User: The target is a bacterial nucleoside diphosphate kinase: MERTLFLIKPDAVSKKIAGKIIDILEKNDLHIAEMKMLRLDTETAEKFYKEHKNKKFYHKLIKYVTSGPIIAMVLEGEDAIKRARKIIGSTDPKKAEPGTIRNLFGTDRTYNAVHASDSPESAEYEINIIFNNNENN

The starting nanobody is: EVQLVESGGGLVQPGGSLTLSCAASGFAFKDYLNAWYRQAPGKKRELVAFILPTGFTMYMDSVKGRFTISRDNAKNSVYLQMNSLRAEDTAVYYCAALNFGPMKASWGQGTLVTVSS

Predicted starting complex, target first:
């Protein structure tokens, strides 16, 4: 079964809609294999978003994703990466297809409620960052 | 298969009120998210409000406090109460039913709301 990383971002957690997002995922046959609630520290967020390091919005993004609790999940299913991306919709909630998570629950390109991995390579990397940290405590 | 018919649009003065209705037919109305979208001339269709089967509602910022979405499961109907109407609320309003499983939307034909002096 293909695996993907899915985050419910701080704006969605603060709006108390995490349960509604999870319901959508399960109704679309995406199995939740792992789940945890956490607050990202700056170092972890910077590793997670390393490909955006040279973008104008990068510091705003890091400040945002570390601003409150998130819910992280490993989702499993046939074509899970593609299906999760379709379910969440375009990055801009106003351009996202009706019925997608971002169209329903997002505010703008930054506060867009959720994240889903965009490739098998990104999924593996992002899962390791969030769930398979190298540091043993 | 869900079929949706909107009604209640019309011409109204600024500050006025209208109630839009959406009659739905088809199986499993109770399992659908219902939404109102609107489209002004030359603009993209935008989400106005939605209601879940549980009664949870959300509104776009510009209509909060002025619009109220509700549903009546016995009548298979969704309503949008629009108060304190403004010129920028002028649009064709579309009722939508969204099925979470297949992630498909069904649309009505739309009802025109014109807010003008």

Where do they meet?

Reply: The site combines target helices, including Ile17, Lys20, Ile24, Lys27, Asn28, Ile87, Asn103, Leu104 and Phe105, with a loop carrying Pro98, Gly99 and Thr100. The binder's CDR2 lies against target Ile17, Lys20, Leu104 and Phe105, while CDR3 reaches Ile24, Lys27, Asn28 and Gly99. CDR1 and the framework cover target Pro98, Asn103 and Leu104. Numbering is sequential along each chain, not by an antibody scheme. All structures and outcomes here are computed predictions, not measurements.

User: What does L52F/F56L do to the starting design?

Reply: L52F/F56L is predicted to be harmful. In CDR2, binder Leu52 rests against target Lys20, and binder Phe56 against Ile17 and Lys20. Swapping them leaves no reliable pose. Both positions stay hydrophobic, so shape probably matters, though either mutation could be responsible. The start remains the working design, on which variants are built.

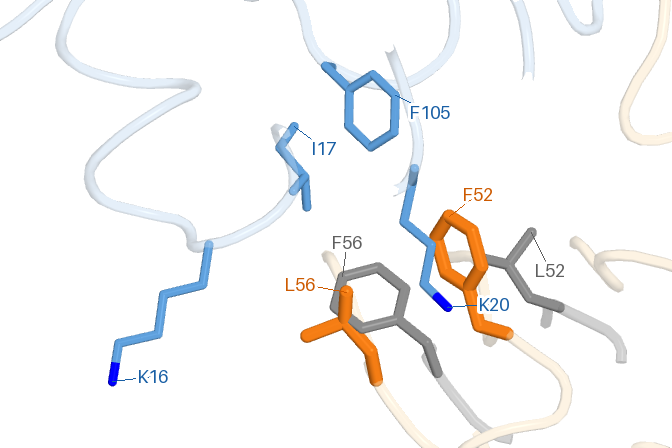
L52F/F56L is shown near target Ile17, Lys20 and Phe105, with old side chains gray, new ones orange and target residues blue. The close-ups each come from a single predicted structure, whose polar contacts are dashed; the text counts only contacts that most of the models share.

User: What about M103T?

Reply: M103T is predicted to be severely damaging and is dropped. Binder Met103, in CDR3, only grazes target Ile24, Asn28, Gly99 and Thr100, yet with threonine the binder cannot be placed confidently. A shorter, more polar side chain may suit this partly nonpolar patch poorly.

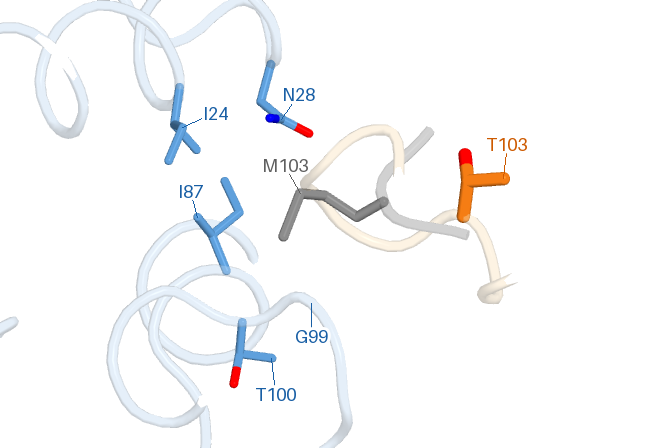
M103T is shown with target Ile24, Asn28, Ile87, Gly99 and Thr100.

User: How does L98H fare?

Reply: L98H is predicted to be very harmful. Binder Leu98, also in CDR3, lies against target Gly99, and the histidine variant has no dependable pose. Glycine lacks a side chain, so leucine can settle close to the backbone, a fit that a polar ring may not reproduce. Leucine stays.

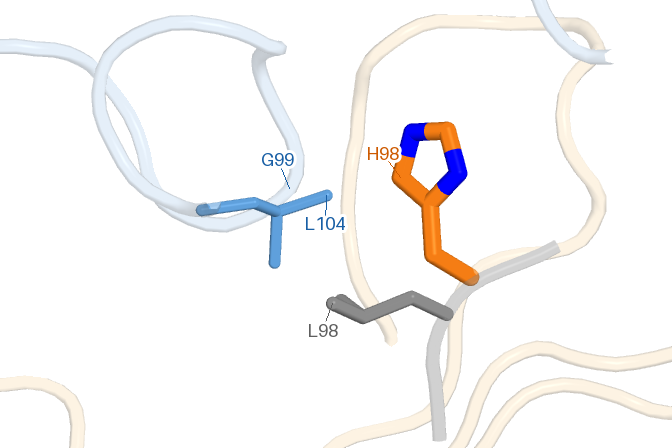
L98H appears beside target Gly99 and Leu104.

User: And F56H?

Reply: F56H is predicted to be highly damaging, so it is set aside. Binder Phe56 covers target Ile17 and Lys20, whereas histidine leaves the complex uncertain. Histidine is aromatic too, but its polar nitrogens may be a poor match for isoleucine and the hydrocarbon stem of lysine.

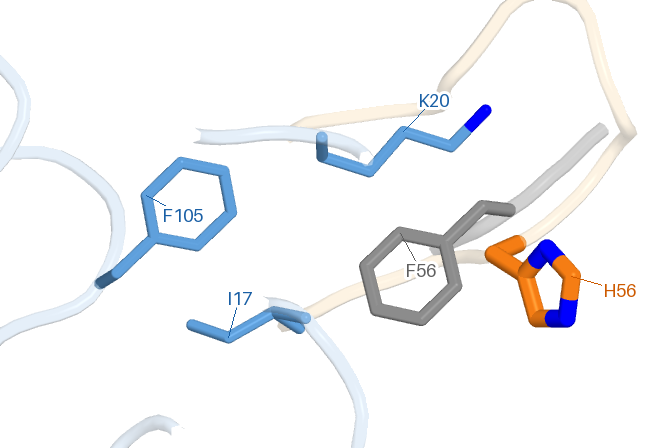
F56H is drawn with target Ile17, Lys20 and Phe105.

User: What happens with L98P/G101K?

Reply: This pair is predicted to be very harmful and is not kept. Binder Leu98 contacts target Gly99, and binder Gly101 brushes target Lys27 and Asn28; the variant yields no trustworthy pose. Proline may distort CDR3, and the new lysine may repel target Lys27, but their effects cannot be separated.

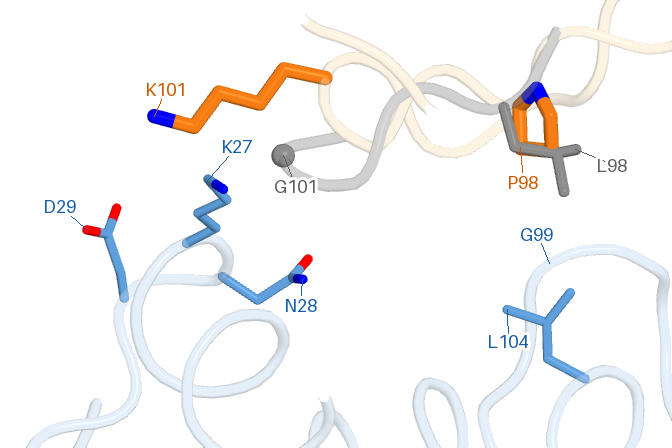
L98P/G101K is laid onto the earlier design's pose, near target Lys27, Asn28, Gly99 and Leu104.

User: How about M103Q?

Reply: M103Q is predicted to be strongly damaging. Binder Met103 makes only glancing contact around target Ile24 and Gly99, but glutamine leaves the binder's placement unresolved. Since glutamine is about as long as methionine, its polar amide is the likelier problem. The working design is unchanged.

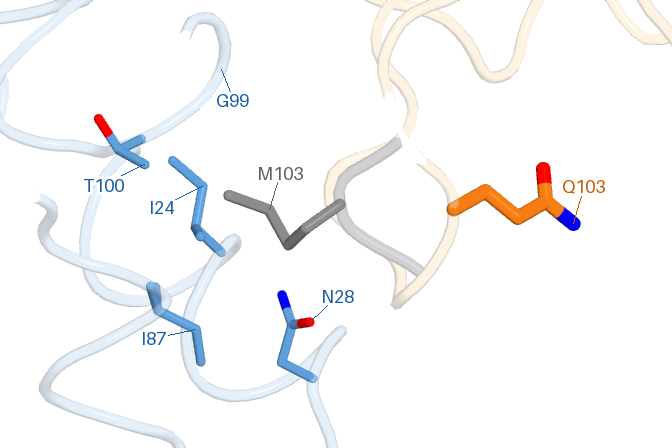
M103Q is overlaid on the earlier design's pose, with target Ile24, Ile87, Gly99 and Thr100.

User: What does A105P do?

Reply: A105P is predicted to be harmless, ranking about level with the working design. Binder Ala105 in CDR3 has no consistent target contact, while proline leans against target Pro98. The added contact brings no evident benefit, so alanine stays.

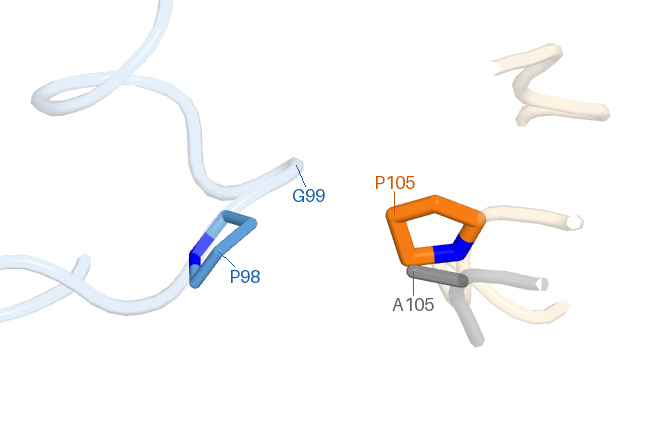
A105P is shown beside target Pro98 and Gly99.

User: And F100S/G101A?

Reply: F100S/G101A is predicted to be tolerated, with little change, and is not carried forward. Binder Phe100 lies against target Ile24 and Lys27, and its backbone hydrogen-bonds to Asn28. Serine keeps that bond and the Ile24 contact, while binder Ala101 takes over contact with target Lys27. The added methyl group may partly compensate for the missing ring.

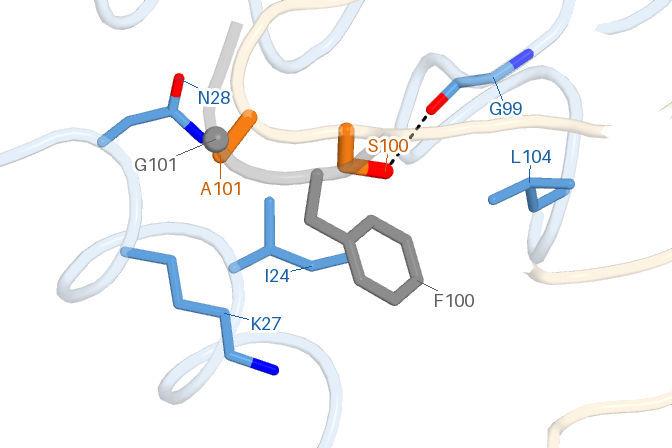
F100S/G101A appears with target Ile24, Lys27 and Asn28.

User: What comes of L52M/M103L?

Reply: L52M/M103L is predicted to be helpful and becomes the working design. Binder Met52 touches target Lys20, as leucine does. Where binder Met103 only skims the surface, Leu103 nestles against target Ile87, Gly99 and Thr100, and binder Gly101 gains a backbone hydrogen bond to target Asn28. A snugger fit for branched, nonpolar leucine is a plausible reason, although neither mutation is tested alone.

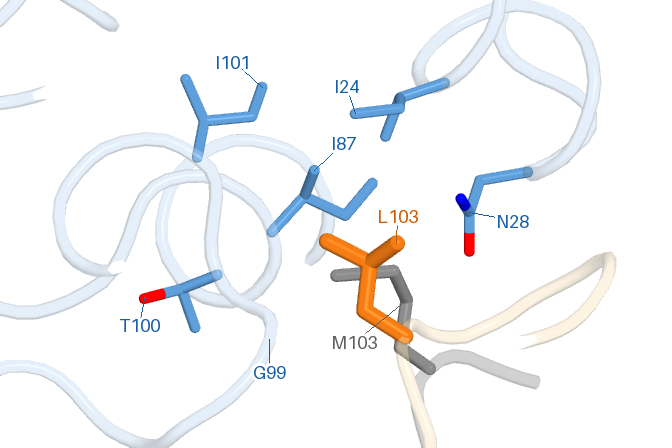
M103L is shown among target Ile24, Asn28, Ile87, Gly99 and Thr100.

User: How does F56T compare with that design?

Reply: F56T is predicted to be harmless, but no better, so phenylalanine stays. Threonine gives up the ring's contacts with target Ile17 and Lys20. Binder Met58 also loses target Phe105, and binder Gly101 loses its bond to target Asn28. The contacts do not explain why these losses cost so little.

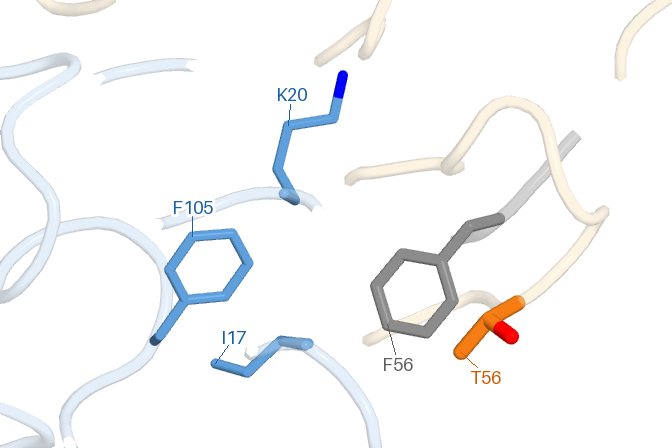
F56T is drawn near target Ile17, Lys20 and Phe105.

User: What about L98D/G101D?

Reply: This variant is predicted to be severely harmful and is discarded. In the working design, binder Leu98 sits against target Gly99 and Leu104, and the backbone of binder Gly101 bonds to target Asn28. With the aspartates, no convincing pose emerges. Burying a charge beside target Leu104 could be costly, as could crowding the loop at binder position 101.

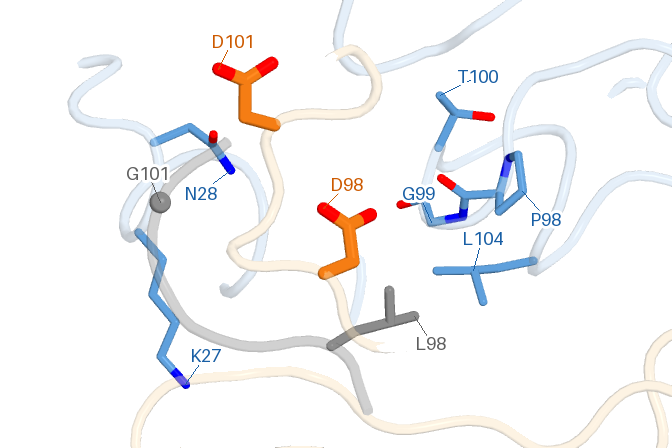
L98D/G101D appears with target Lys27, Asn28, Gly99 and Leu104.

User: And F56V/G101S?

Reply: F56V/G101S is predicted to be damaging, so neither mutation is kept. Binder Val56 loses the ring's contacts with target Ile17 and Lys20. Binder Ser101 hydrogen-bonds to the backbone of target Lys27, replacing glycine's bond to Asn28. Because F56T sheds the same ring contacts without penalty, their loss alone is an unlikely explanation.

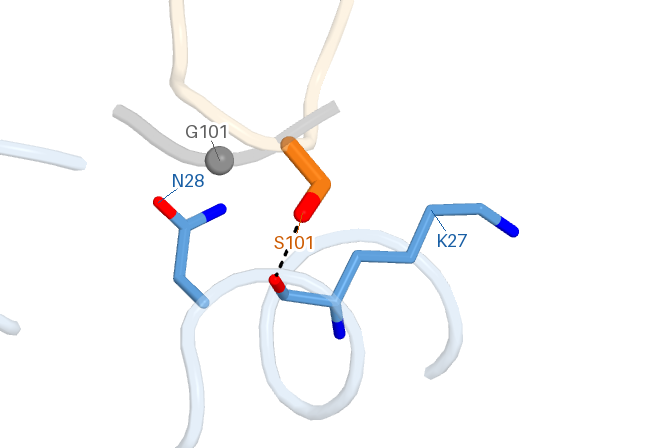
G101S is shown beside target Lys27 and Asn28.

User: What is the result of F56D/L103K?

Reply: The pair is predicted to be harmful and is left behind. Binder Asp56 retains target Lys20 but loses Ile17, while binder Met58 now reaches both. Binder Lys103 makes no lasting contact, giving up leucine's place against target Ile87, Gly99 and Thr100. That fits a nonpolar preference at this position, though the aspartate may contribute.

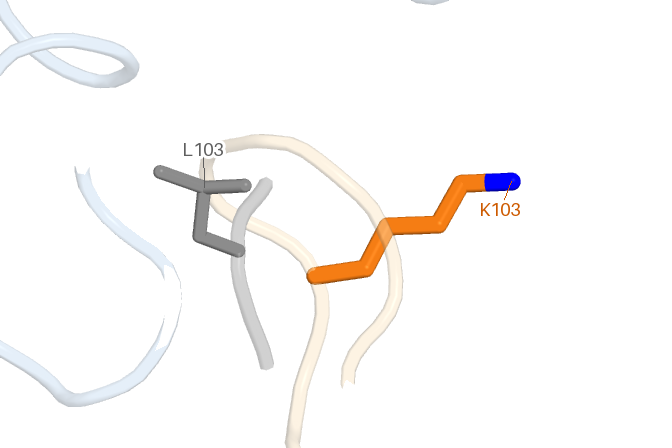
L103K is shown with the old binder laid onto the new pose and no target residue close enough to draw.

User: How does M52Q/G101T do?

Reply: M52Q/G101T is predicted to be very damaging and is not adopted. Binder Met52 contacts target Lys20 and binder Gly101 bonds to target Asn28, but the variant's arrangement is too uncertain to compare. Glutamine may suit the lysine's stem less well, or branched threonine may strain CDR3.

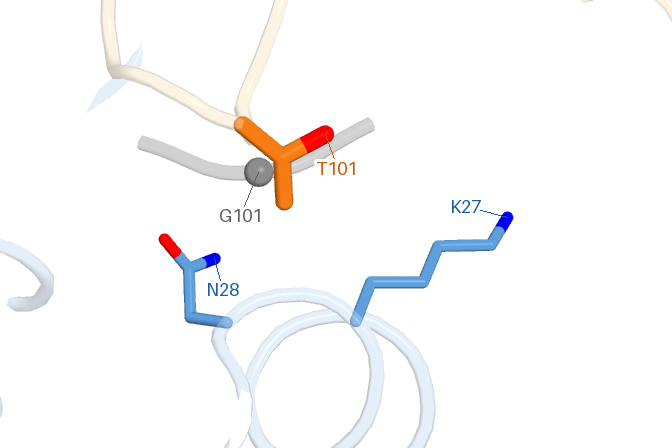
G101T is drawn with target Lys27 and Asn28.

User: What about L98Q/P102H?

Reply: L98Q/P102H is predicted to be highly harmful, leaving the working design as it is. Binder Leu98 covers target Gly99 and Leu104, while binder Pro102 just reaches target Asn28. The variant has no reliable pose. Like every other replacement of Leu98, it suggests that the leucine matters, although His102 could share the blame.

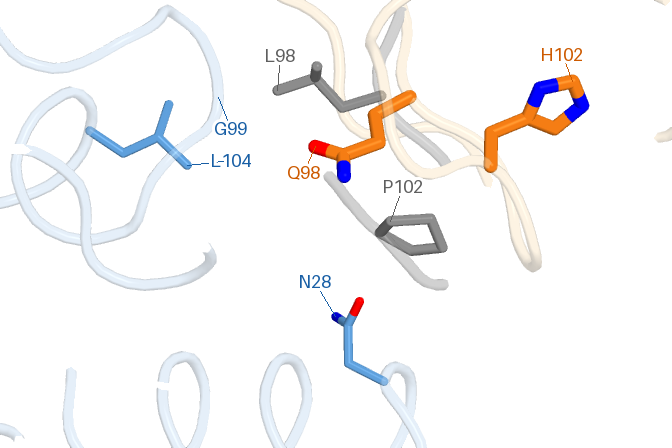
L98Q/P102H is placed on the earlier design's pose, beside target Asn28, Gly99 and Leu104.

User: And F100E/P102N?

Reply: F100E/P102N is predicted to be advantageous, and both mutations enter the working design. Binder Phe100 rests on target Lys27; glutamate forms a salt bridge with that lysine and a backbone hydrogen bond to target Asn28, though it sits near the like charge of target Asp23. Binder Asn102, like proline, only brushes Asn28, and binder Gly101 loses its bond there. The gain may come from the salt bridge or from freeing the loop of proline.

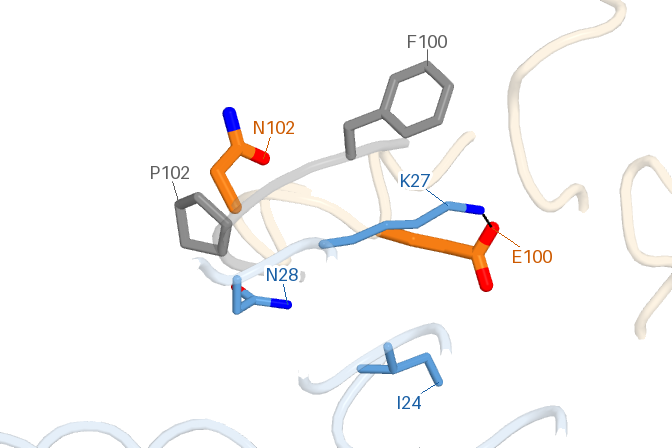
F100E/P102N appears near target Ile24, Lys27 and Asn28.

User: What does E100L do?

Reply: E100L is predicted to be helpful and is carried forward. Binder Leu100 gives up the salt bridge, lies against target Ile24 and Lys27, and keeps the backbone bond to Asn28. Nonpolar contact, together with removing a negative charge near target Asp23, apparently outweighs the lost ion pair.

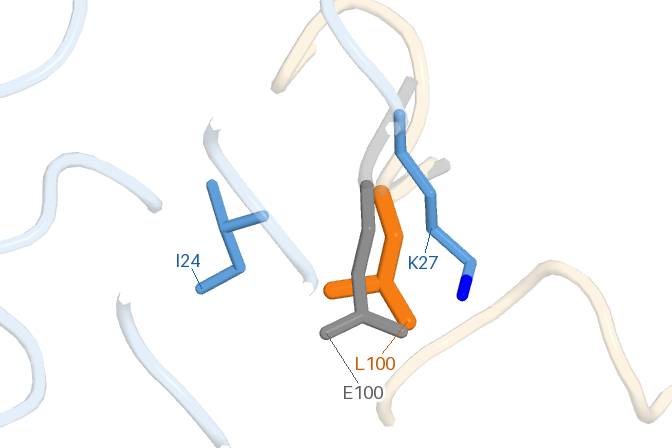
E100L is shown with target Ile24 and Lys27.

User: How about L103S?

Reply: L103S is predicted to be severely damaging, so leucine stays. Binder Leu103 fits against target Ile24, Ile87 and Gly99, and with serine the binder cannot be positioned confidently. A small polar side chain probably cannot cover those isoleucines, in keeping with the other polar replacements here.

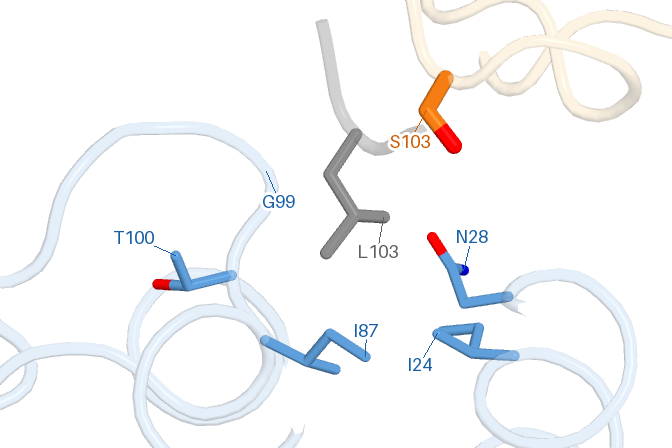
L103S is laid onto the earlier design's pose, near target Ile24, Ile87 and Gly99.

User: Which design ranks best overall?

Reply: The one carrying L52M/F100L/P102N/M103L, which ranks far above the start and has a confidently predicted interface: EVQLVESGGGLVQPGGSLTLSCAASGFAFKDYLNAWYRQAPGKKRELVAFIMPTGFTMYMDSVKGRFTISRDNAKNSVYLQMNSLRAEDTAVYYCAALNLGNLKASWGQGTLVTVSS

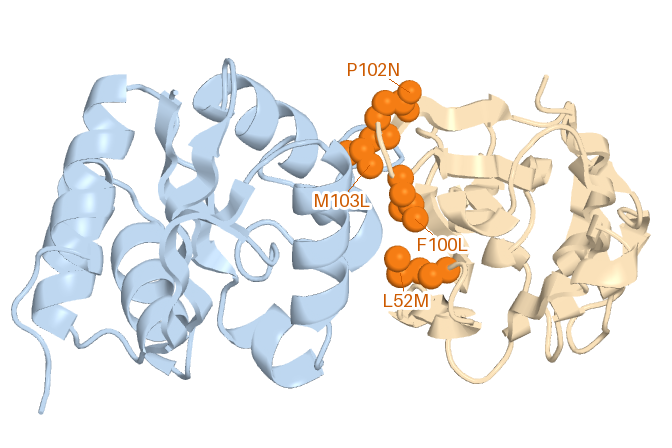
The whole final complex is shown with the target pale blue, the binder pale orange and side chains that differ from the start as orange spheres.

User: What does this target want from a binder?

Reply: The predictions favor a largely nonpolar face with leucines in CDR3. Binder Leu98 lies on target Gly99, binder Leu103 fits against Ile24, Ile87 and Gly99, and binder Leu100 covers Ile24 and Lys27 while its backbone bonds to Asn28. Position 100 is the most forgiving of these, though leucine outranks glutamate.

In CDR2, binder Met52 and Phe56 cover target Lys20, with the ring also reaching Ile17; threonine can replace that ring in the design where it is tried. Binder Leu33, Leu47, Phe50 and Met58 cover the patch of target Leu104 and Phe105. Binder Tyr37 and Trp107 meet target Pro98, with the tyrosine hydrogen-bonding to target Asn103 and the Gly99 backbone. These supporting positions are never varied, so their preferences are untested.

The predictions argue against polar or charged side chains at binder positions 98 and 103, and against histidine at 56. They also suggest caution with proline at 98 and anything larger than alanine at 101, although that evidence comes only from paired mutations.